Biochemist: The site on this pyridoxamine 5'-phosphate oxidase N-terminal domain-containing protein mixes tryptophans and methionines with polar and charged side chains. How does a small helical binder cover the greasy parts without leaving polar groups buried and unpaired?

The target is: MSRRDQIRMTDEEIRAFLEEQRTLQVATIDHDGYPHLVAMWYVLINDEIAFWTYAKSQKAVNLRRDPRLTCLVEAGQRYDELRGVQVKGKAVMSDDPATVLHLGEAIWERYTGPLNENTRSMVEAQATKRVAIFVKPVEITSWDHRKLGGAY

The starting minibinder is: GSGIIYSKGEAERAVKEARRVMEDEFGKKLAKKKIKPYEEELDLVLKGKKTQKETDELADLALRTIPFLRQ

Modelled complex:
């Protein structure tokens, strides 16, 4: 068994890791081929990464031109604790009001707190300027150095 | 919670900043309506009518609202 195979996460471990972590690094392709890289808040929808963003943002412009993106979630500060999941994928964008609102409500609940009439009204107002982005995976790479058991 | 303990002054500054961000996003009229529950709670905090836990929860909510609105 190769070291790459030894440290690879199972699908369940990937899901758990993505549910545990809080920051997604998102790379999209600028018009000149340079990567545009930003940190995003995200949720899992049907076990796939999803987020929303201002519809006129650079990442939204980039994805309308070229839907390819790479997402990274990682953790750890010492070699023996490093974990990560990289998703190479294609964005499916939606401006459907119900879809955008549902996603914004999920993000609010994950990162900010419970919804009530006031906070739901705020998410609704925010949603009018946002687009939903669903990441359809092409290739997933993962690593969990804790599986090395101290052997390097 | 975040586990951070906030003074009444820190809670006040957090709510004021959240209002400013809402004004940038929604304009002053709609922001006034949306910040109103935060400001009502803050008034009680400043009058000493809320616990430390309730003060921390208000501050934390206000501070988490800001990055949500910026995304």
């Amino acid at each position: 068994m190769s070291r790459r195979d030894q440290i690879r996460m199972t699908d369940e471990e990937i899901r758990a890791f993505l549910e545990e972590q809080r920051t997604l690094q998102v790379a999209t392709i600028d018009h000149d081929g340079y990567p545009h890289l930003v940190a995003m808040w995200y949720v899992l929808i049907n076990d796939e990464i999803a987020f929303w963003t201002y519809a006129k943002s650079q990442k939204a412009v980039n994805l309308r031109r070229d839907p390819r993106l790479t997402c990274l979630v990682e953790a750890g500060q010492r070699y023996d604790e490093l974990r990560g999941v990289q998703v190479k994928g294609k964005a499916v964008m939606s401006d459907d009001p119900a879809t955008v609102l549902h996603l914004g409500e999920a993000i609010w609940e994950r990162y900010t707190g419970p919804l009530n009439e006031n906070t739901r009204s705020m998410v609704e107002a925010q949603a009018t300027k946002r687009v939903a982005i669903f990441v359809k995976p092409v290739e997933i790479t993962s690593w969990d150095h804790r599986k090395l058991g101290g052997a390097y | 919670g975040s586990g951070i303990i906030y003074s009444k002054g820190e809670a006040e500054r957090a709510v004021k900043e959240a209002r400013r961000v809402m004004e940038d996003e929604f304009g002053k009229k709609l922001a006034k309506k949306k910040i109103k529950p935060y400001e009502e709670e803050l008034d009680l905090v400043l009058k000493g009518k809320k616990t430390q836990k309730e003060t921390d929860e208000l501050a934390d909510l206000a501070l988490r609202t800001i990055p949500f609105l910026r995304q």

Structural biologist: We can compare each candidate with the running best, initially that starting design. All structures and binding changes here are computed predictions, not observations.

Biochemist: What does E25D do in the binder's first helix?

Structural biologist: It is predicted to weaken binding. Glu25 lies against the target's Gln126 and forms a salt bridge with Arg130. Aspartate keeps the charge but may be too short to reach, though this candidate's placement is uncertain.

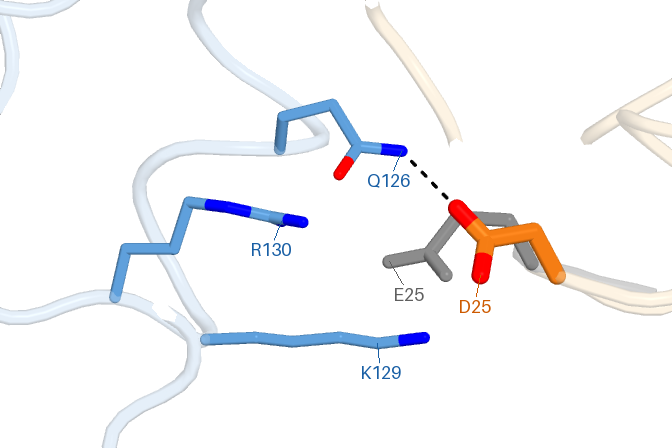
Binder swap E25D near target Gln126, Lys129 and Arg130, with the old side chain gray, the new one orange and target residues blue. These views use one predicted model apiece and draw its polar contacts as dashes; the text follows the consensus of the predictions, so the two can differ.

Biochemist: And L61M, in the third helix?

Structural biologist: That is a poorer predicted binder. Leu61 rests on the target's Trp108. Flexible, unbranched methionine may fit there less well, but no reliable arrangement emerges to confirm that.

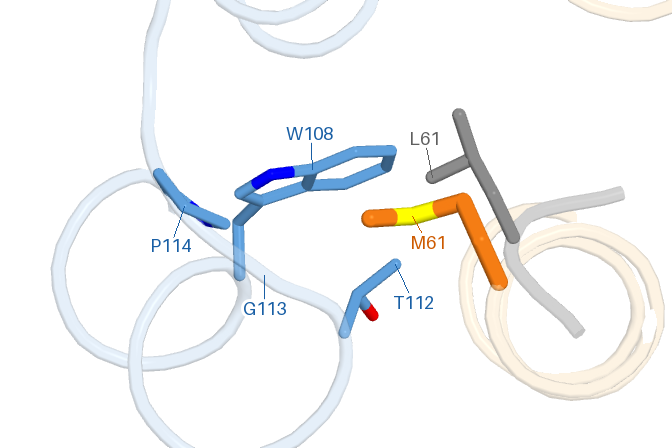
L61M beside target Trp108, Thr112, Gly113 and Pro114.

Biochemist: What about F26I+R64L?

Structural biologist: The pair is expected to hurt greatly. In the first helix, Phe26 covers the target's Met122, Ala125 and Gln126. In the third, Arg64 sits against target Thr112 and hydrogen-bonds to the Tyr111 backbone. The swaps remove a ring and a side-chain hydrogen-bond donor, but the new contacts are unresolved and neither swap can be blamed individually.

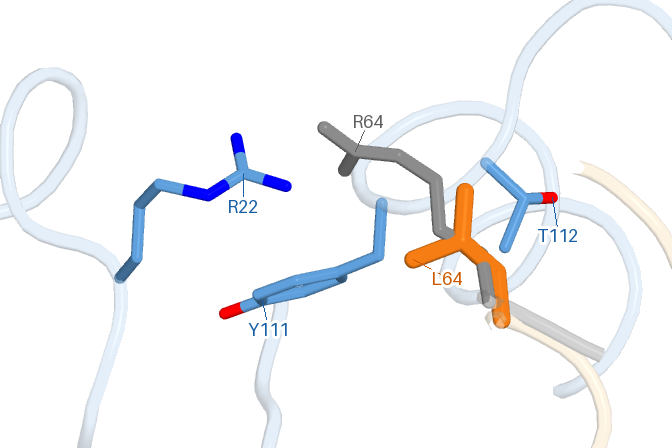
R64L near target Arg22, Tyr111 and Thr112.

Biochemist: Suppose we combine E25D+P37A?

Structural biologist: Predicted binding is about unchanged. Asp25 loses the salt bridge and only grazes the target's Gln126 and Lys129. In the second helix, Ala37 meets target Asn118 as proline does. Since E25D alone is expected to hurt, alanine may compensate, though the contacts don't show how. The starting design stays.

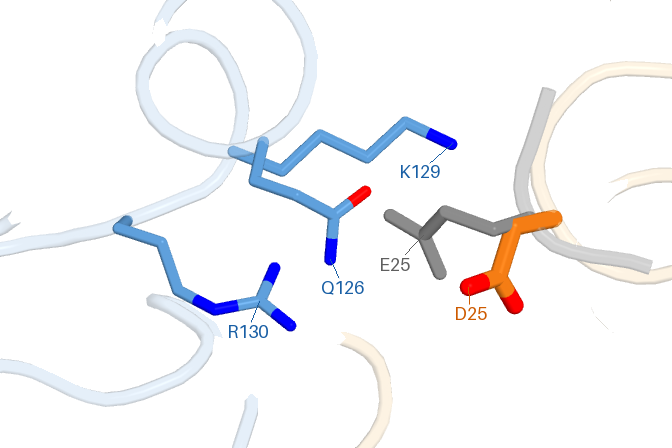
E25D with target Gln126, Lys129 and Arg130.

Biochemist: How does K34Q fare, also in the second helix?

Structural biologist: It is predicted to bind much more tightly and becomes the running best. Lys34 hydrogen-bonds to the target's Ser121 and leans on Met122. Gln34 keeps the Met122 contact, settles against Asn118 and hydrogen-bonds to it through its own backbone. A neutral side chain plausibly costs less to bury here, even though binder Met22 and Tyr38 ease off Met122, and Phe26 off Ala125.

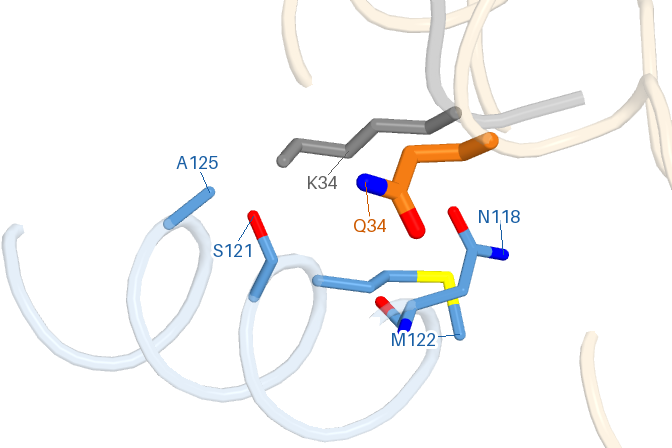
K34Q among target Asn118, Ser121, Met122 and Ala125.

Biochemist: From there, Q34E+L69F?

Structural biologist: That gives a far poorer predicted binder, with no dependable geometry. Glutamate puts a charge where Gln34 meets the target's Asn118 and Met122. Phenylalanine adds bulk where third-helix Leu69 touches target Met122 and Gln126, with its backbone hydrogen-bonded to Gln126 and Arg130. Buried charge, crowding or both could be responsible.

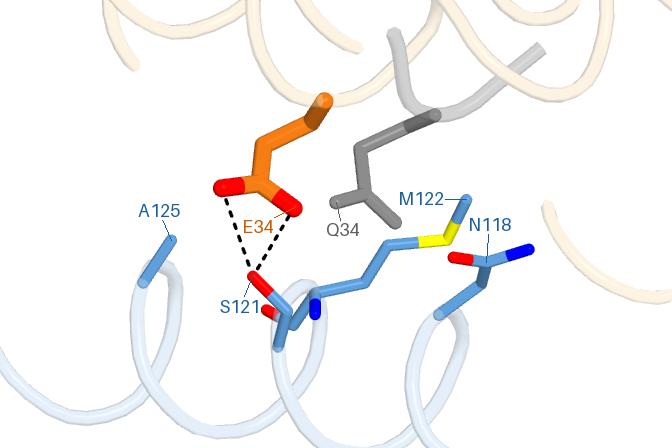
Q34E facing target Asn118, Ser121, Met122 and Ala125.

Biochemist: What happens with F68M?

Structural biologist: It is predicted to weaken binding sharply. From the third helix, Phe68 fills a pocket lined by the target's Trp52, Gly104, Ile107, Trp108 and Val123. Methionine's position can't be pinned down, but I infer that a thin, flexible chain cannot replace a flat ring there.

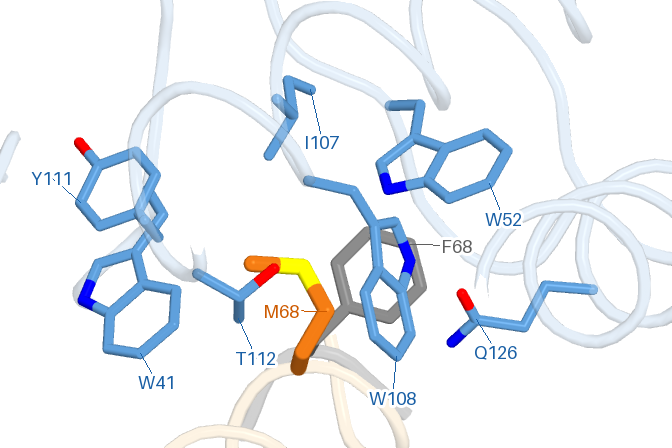
F68M amid target Trp41, Trp52, Ile107, Trp108, Tyr111, Thr112 and Gln126.

Biochemist: And P37S?

Structural biologist: Serine is expected to hurt. Pro37 only brushes the target's Asn118, whereas Ser37 hydrogen-bonds to it, and binder Gln34 gains a bond to the target's Met122 backbone. These contacts don't explain the loss, though a new hydrogen bond may merely replace one with water.

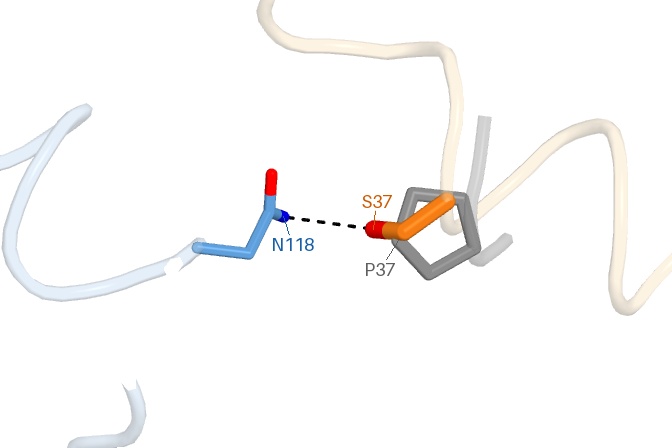
P37S next to target Asn118.

Biochemist: What does L61E bring?

Structural biologist: This candidate is predicted to bind much more weakly, and its placement is unreliable. Leu61 now only skims the target's Trp108 and Thr112. Even so, a carboxylate may be costly beside that largely nonpolar surface, or may unsettle the binder itself.

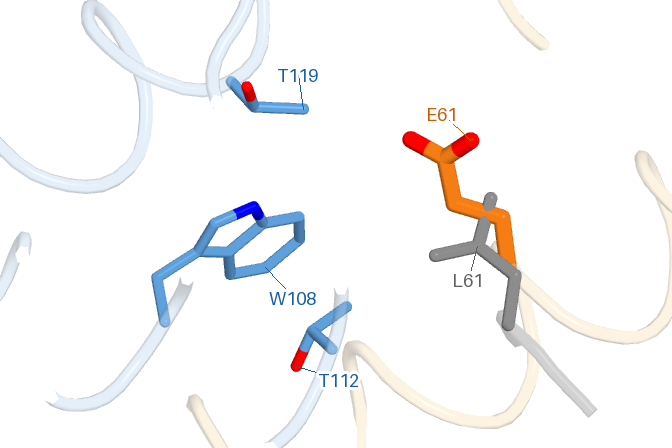
L61E near target Trp108, Thr112 and Thr119.

Biochemist: How about P67V, in the third helix?

Structural biologist: It is predicted to strengthen binding, so Val67 joins Gln34 in the running best. Both proline and valine lie against the target's Trp41, but valine restores a backbone NH, which may suit the helix. Nearby changes are mixed: binder Phe26 trades target Gln126 for Ala125, Arg64 slips off target Thr112, and Gln71 loses its bond to the target's Trp52 backbone.

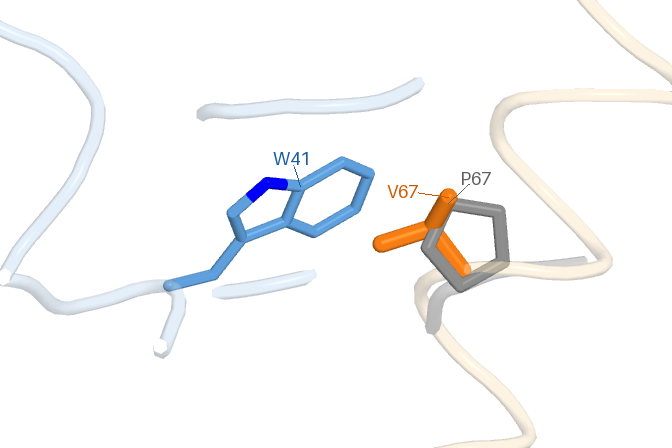
P67V against target Trp41.

Biochemist: And P37I+L61I?

Structural biologist: Together they make a poorer predicted binder. Like the residues they replace, Ile37 hardly reaches the target's Asn118 and Ile61 hardly reaches Thr112, while binder Arg64 regains Thr112. The contacts explain neither the decline nor which swap causes it.

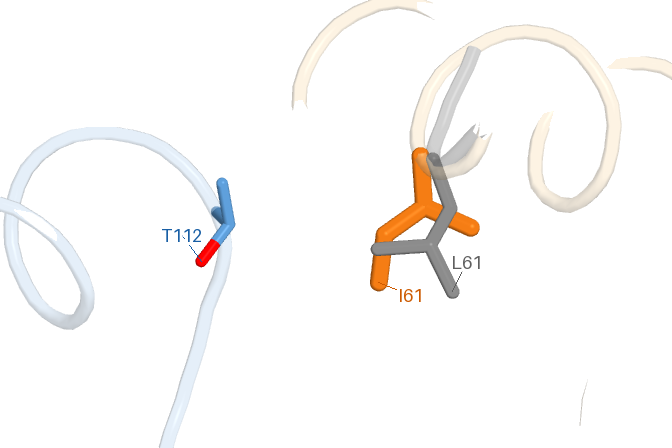
L61I beside target Thr112.

Biochemist: What comes of I5T+Q34F?

Structural biologist: The pair is expected to help, and both swaps enter the running best. Binder position 5, in a loop, has no lasting target contact either way. Phe34 gives up glutamine's side-chain hydrogen bonding but keeps a backbone bond to the target's Asn118, and spreads over Ser121, Met122 and Ala125. Binder Met22 also returns to Met122, though Leu69 and Gln71 lose some contact. The ring's coverage is a plausible cause, but neither swap is isolated.

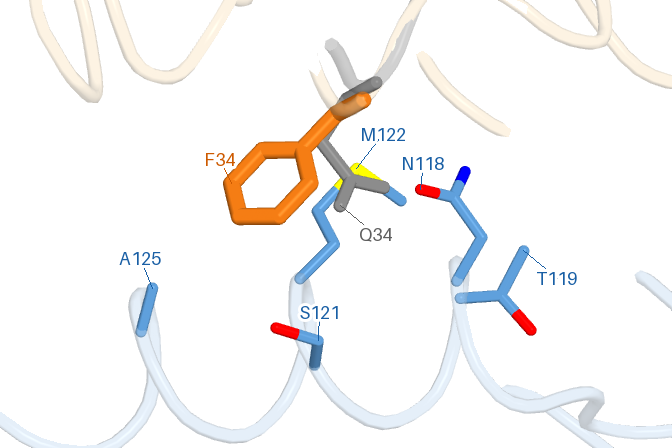
Q34F with target Asn118, Thr119, Ser121, Met122 and Ala125.

Biochemist: What if we add a hydroxyl with F34Y?

Structural biologist: Predicted binding holds about level, so Phe34 stays. Tyrosine covers the same patch and adds hydrogen bonds to the target's Ser121, while binder Thr65 and Leu69 lose contact with target Met122. Those changes may cancel.

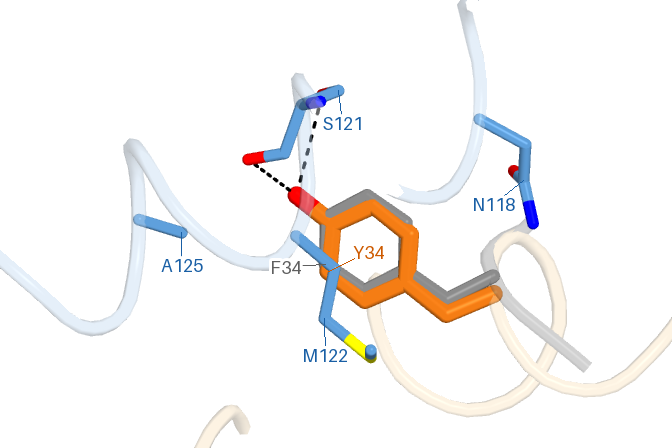
F34Y over target Asn118, Ser121, Met122 and Ala125.

Biochemist: And a larger ring, F68W?

Structural biologist: That is predicted to bind more weakly. Trp68 keeps phenylalanine's contacts with the target's Trp52, Ile107, Trp108, Val123 and Gln126, and also reaches Trp41. But binder Thr65 and Leu69 come off target Met122. Perhaps the indole is too large to seat comfortably.

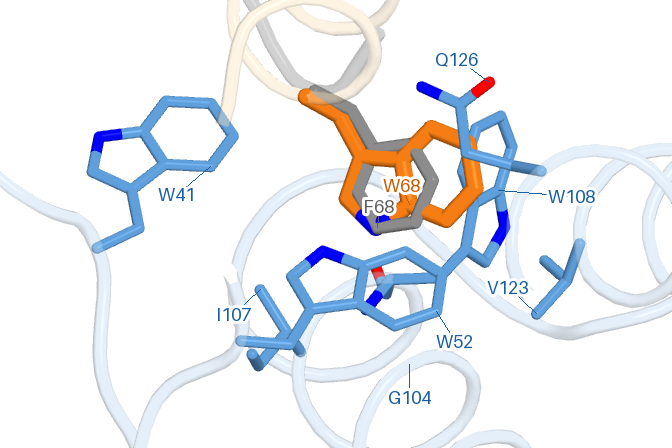
F68W among target Trp41, Trp52, Gly104, Ile107, Trp108, Val123 and Gln126.

Biochemist: What does reversing a charge with R64E do?

Structural biologist: It makes little difference to predicted binding and isn't kept. Glu64 removes the like-charge clash with the target's Arg22 and still touches Thr112, but loses arginine's bond to the Tyr111 backbone. The relief may roughly balance the loss.

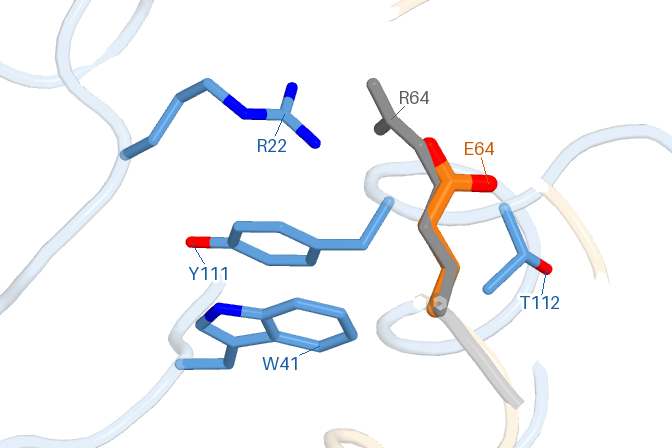
R64E near target Arg22, Trp41, Tyr111 and Thr112.

Biochemist: How do F34Y+F68W behave together?

Structural biologist: They are predicted to weaken binding. Tyr34 again bonds to the target's Ser121 and Trp68 again reaches Trp41, while binder Glu25 loses its salt bridge to target Arg130. Given the single swaps, tryptophan is the likelier culprit.

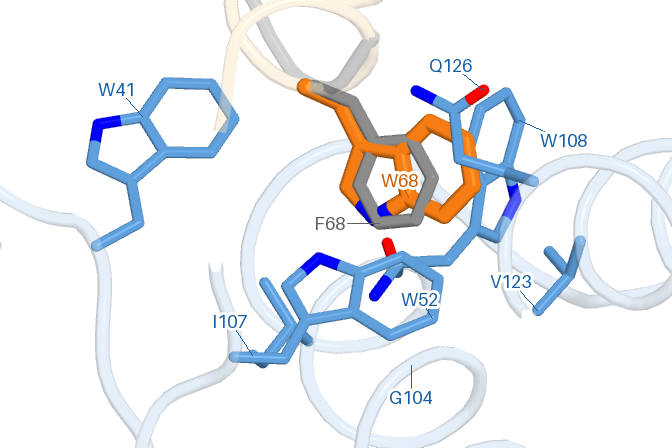
F68W in the paired candidate, with target Trp41, Trp52, Ile107, Trp108, Val123 and Gln126.

Biochemist: What about Q71E, at the binder's C-terminus?

Structural biologist: It is expected to hurt. Like glutamine, Glu71 lies on the target's Trp41 and bonds to its backbone. It also touches Met40, and its own backbone bonds to Arg130. Meanwhile binder Glu25 leaves Arg130 for target Tyr54. Losing that bridge may contribute, as may placing extra charge against nonpolar side chains.

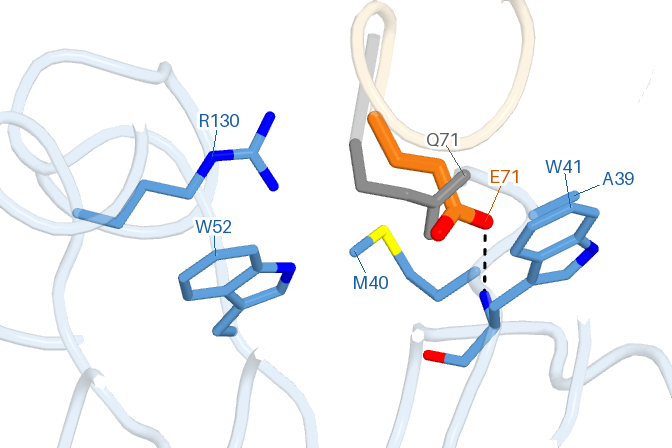
Q71E beside target Ala39, Met40, Trp41, Trp52 and Arg130.

Biochemist: And V67K?

Structural biologist: Predicted binding hardly moves, and Val67 stays. Lysine also rests on the target's Trp41, presumably through its hydrocarbon stem, and likewise supplies a backbone NH. Binder Glu25 loses its salt bridge here too, so that bridge seems replaceable, perhaps by the new bond from binder Gln71's backbone to target Arg130.

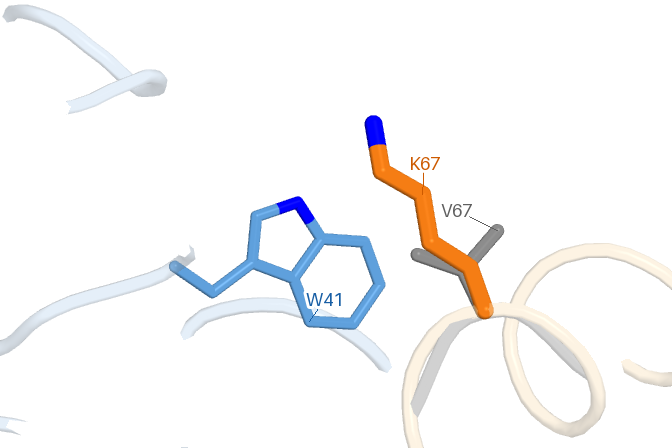
V67K against target Trp41.

Biochemist: What does Y38L do in the second helix?

Structural biologist: It is about an equal predicted binder and isn't adopted. Tyr38 only grazes the target's Trp108, Thr119 and Met122, and leucine makes no consistent contact. Apparently there is little to lose.

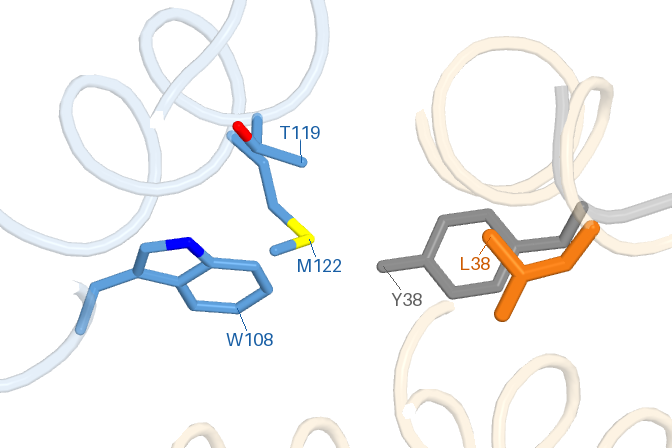
Y38L near target Trp108, Thr119 and Met122.

Biochemist: Which design comes out best overall?

Structural biologist: The one carrying I5T+K34F+P67V. It is predicted to bind much more tightly than the start, with a confidently modelled interface.

Its sequence is: GSGITYSKGEAERAVKEARRVMEDEFGKKLAKKFIKPYEEELDLVLKGKKTQKETDELADLALRTIVFLRQ

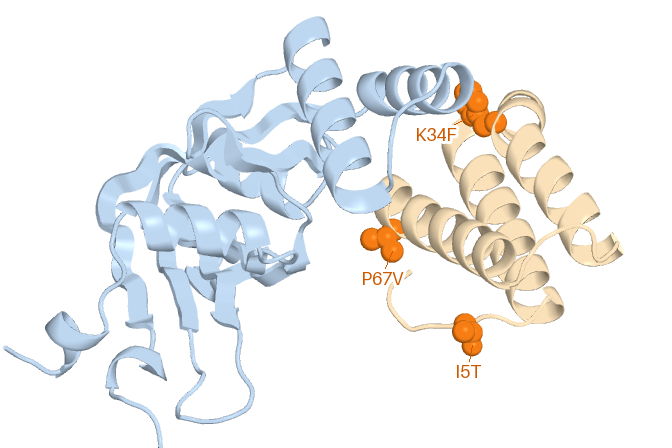
The final complex, with the target pale blue, the binder pale orange and side chains that differ from the start as orange spheres.

Biochemist: So what does this target want from a binder?

Structural biologist: The predictions favor phenylalanine at binder position 68, in the pocket between the target's Trp52 and Trp108. They also favor covering target Met122, with binder Met22, Phe26, Thr65 and Leu69 around an uncharged residue at 34. Glutamine beats lysine there, and the best designs carry phenylalanine or tyrosine. At 67, valine or lysine suits target Trp41 better than proline.

Around that core, they favor keeping the binder's Leu61, neutral Gln71, and Glu25 within reach of target Arg130. Binder position 64 tolerates either charge, and 38 can do without its ring. They argue against methionine or tryptophan at 68, methionine or glutamate at 61, glutamate at 71 and serine at 37. Here, added hydrogen bonds alone do not make a better predicted binder.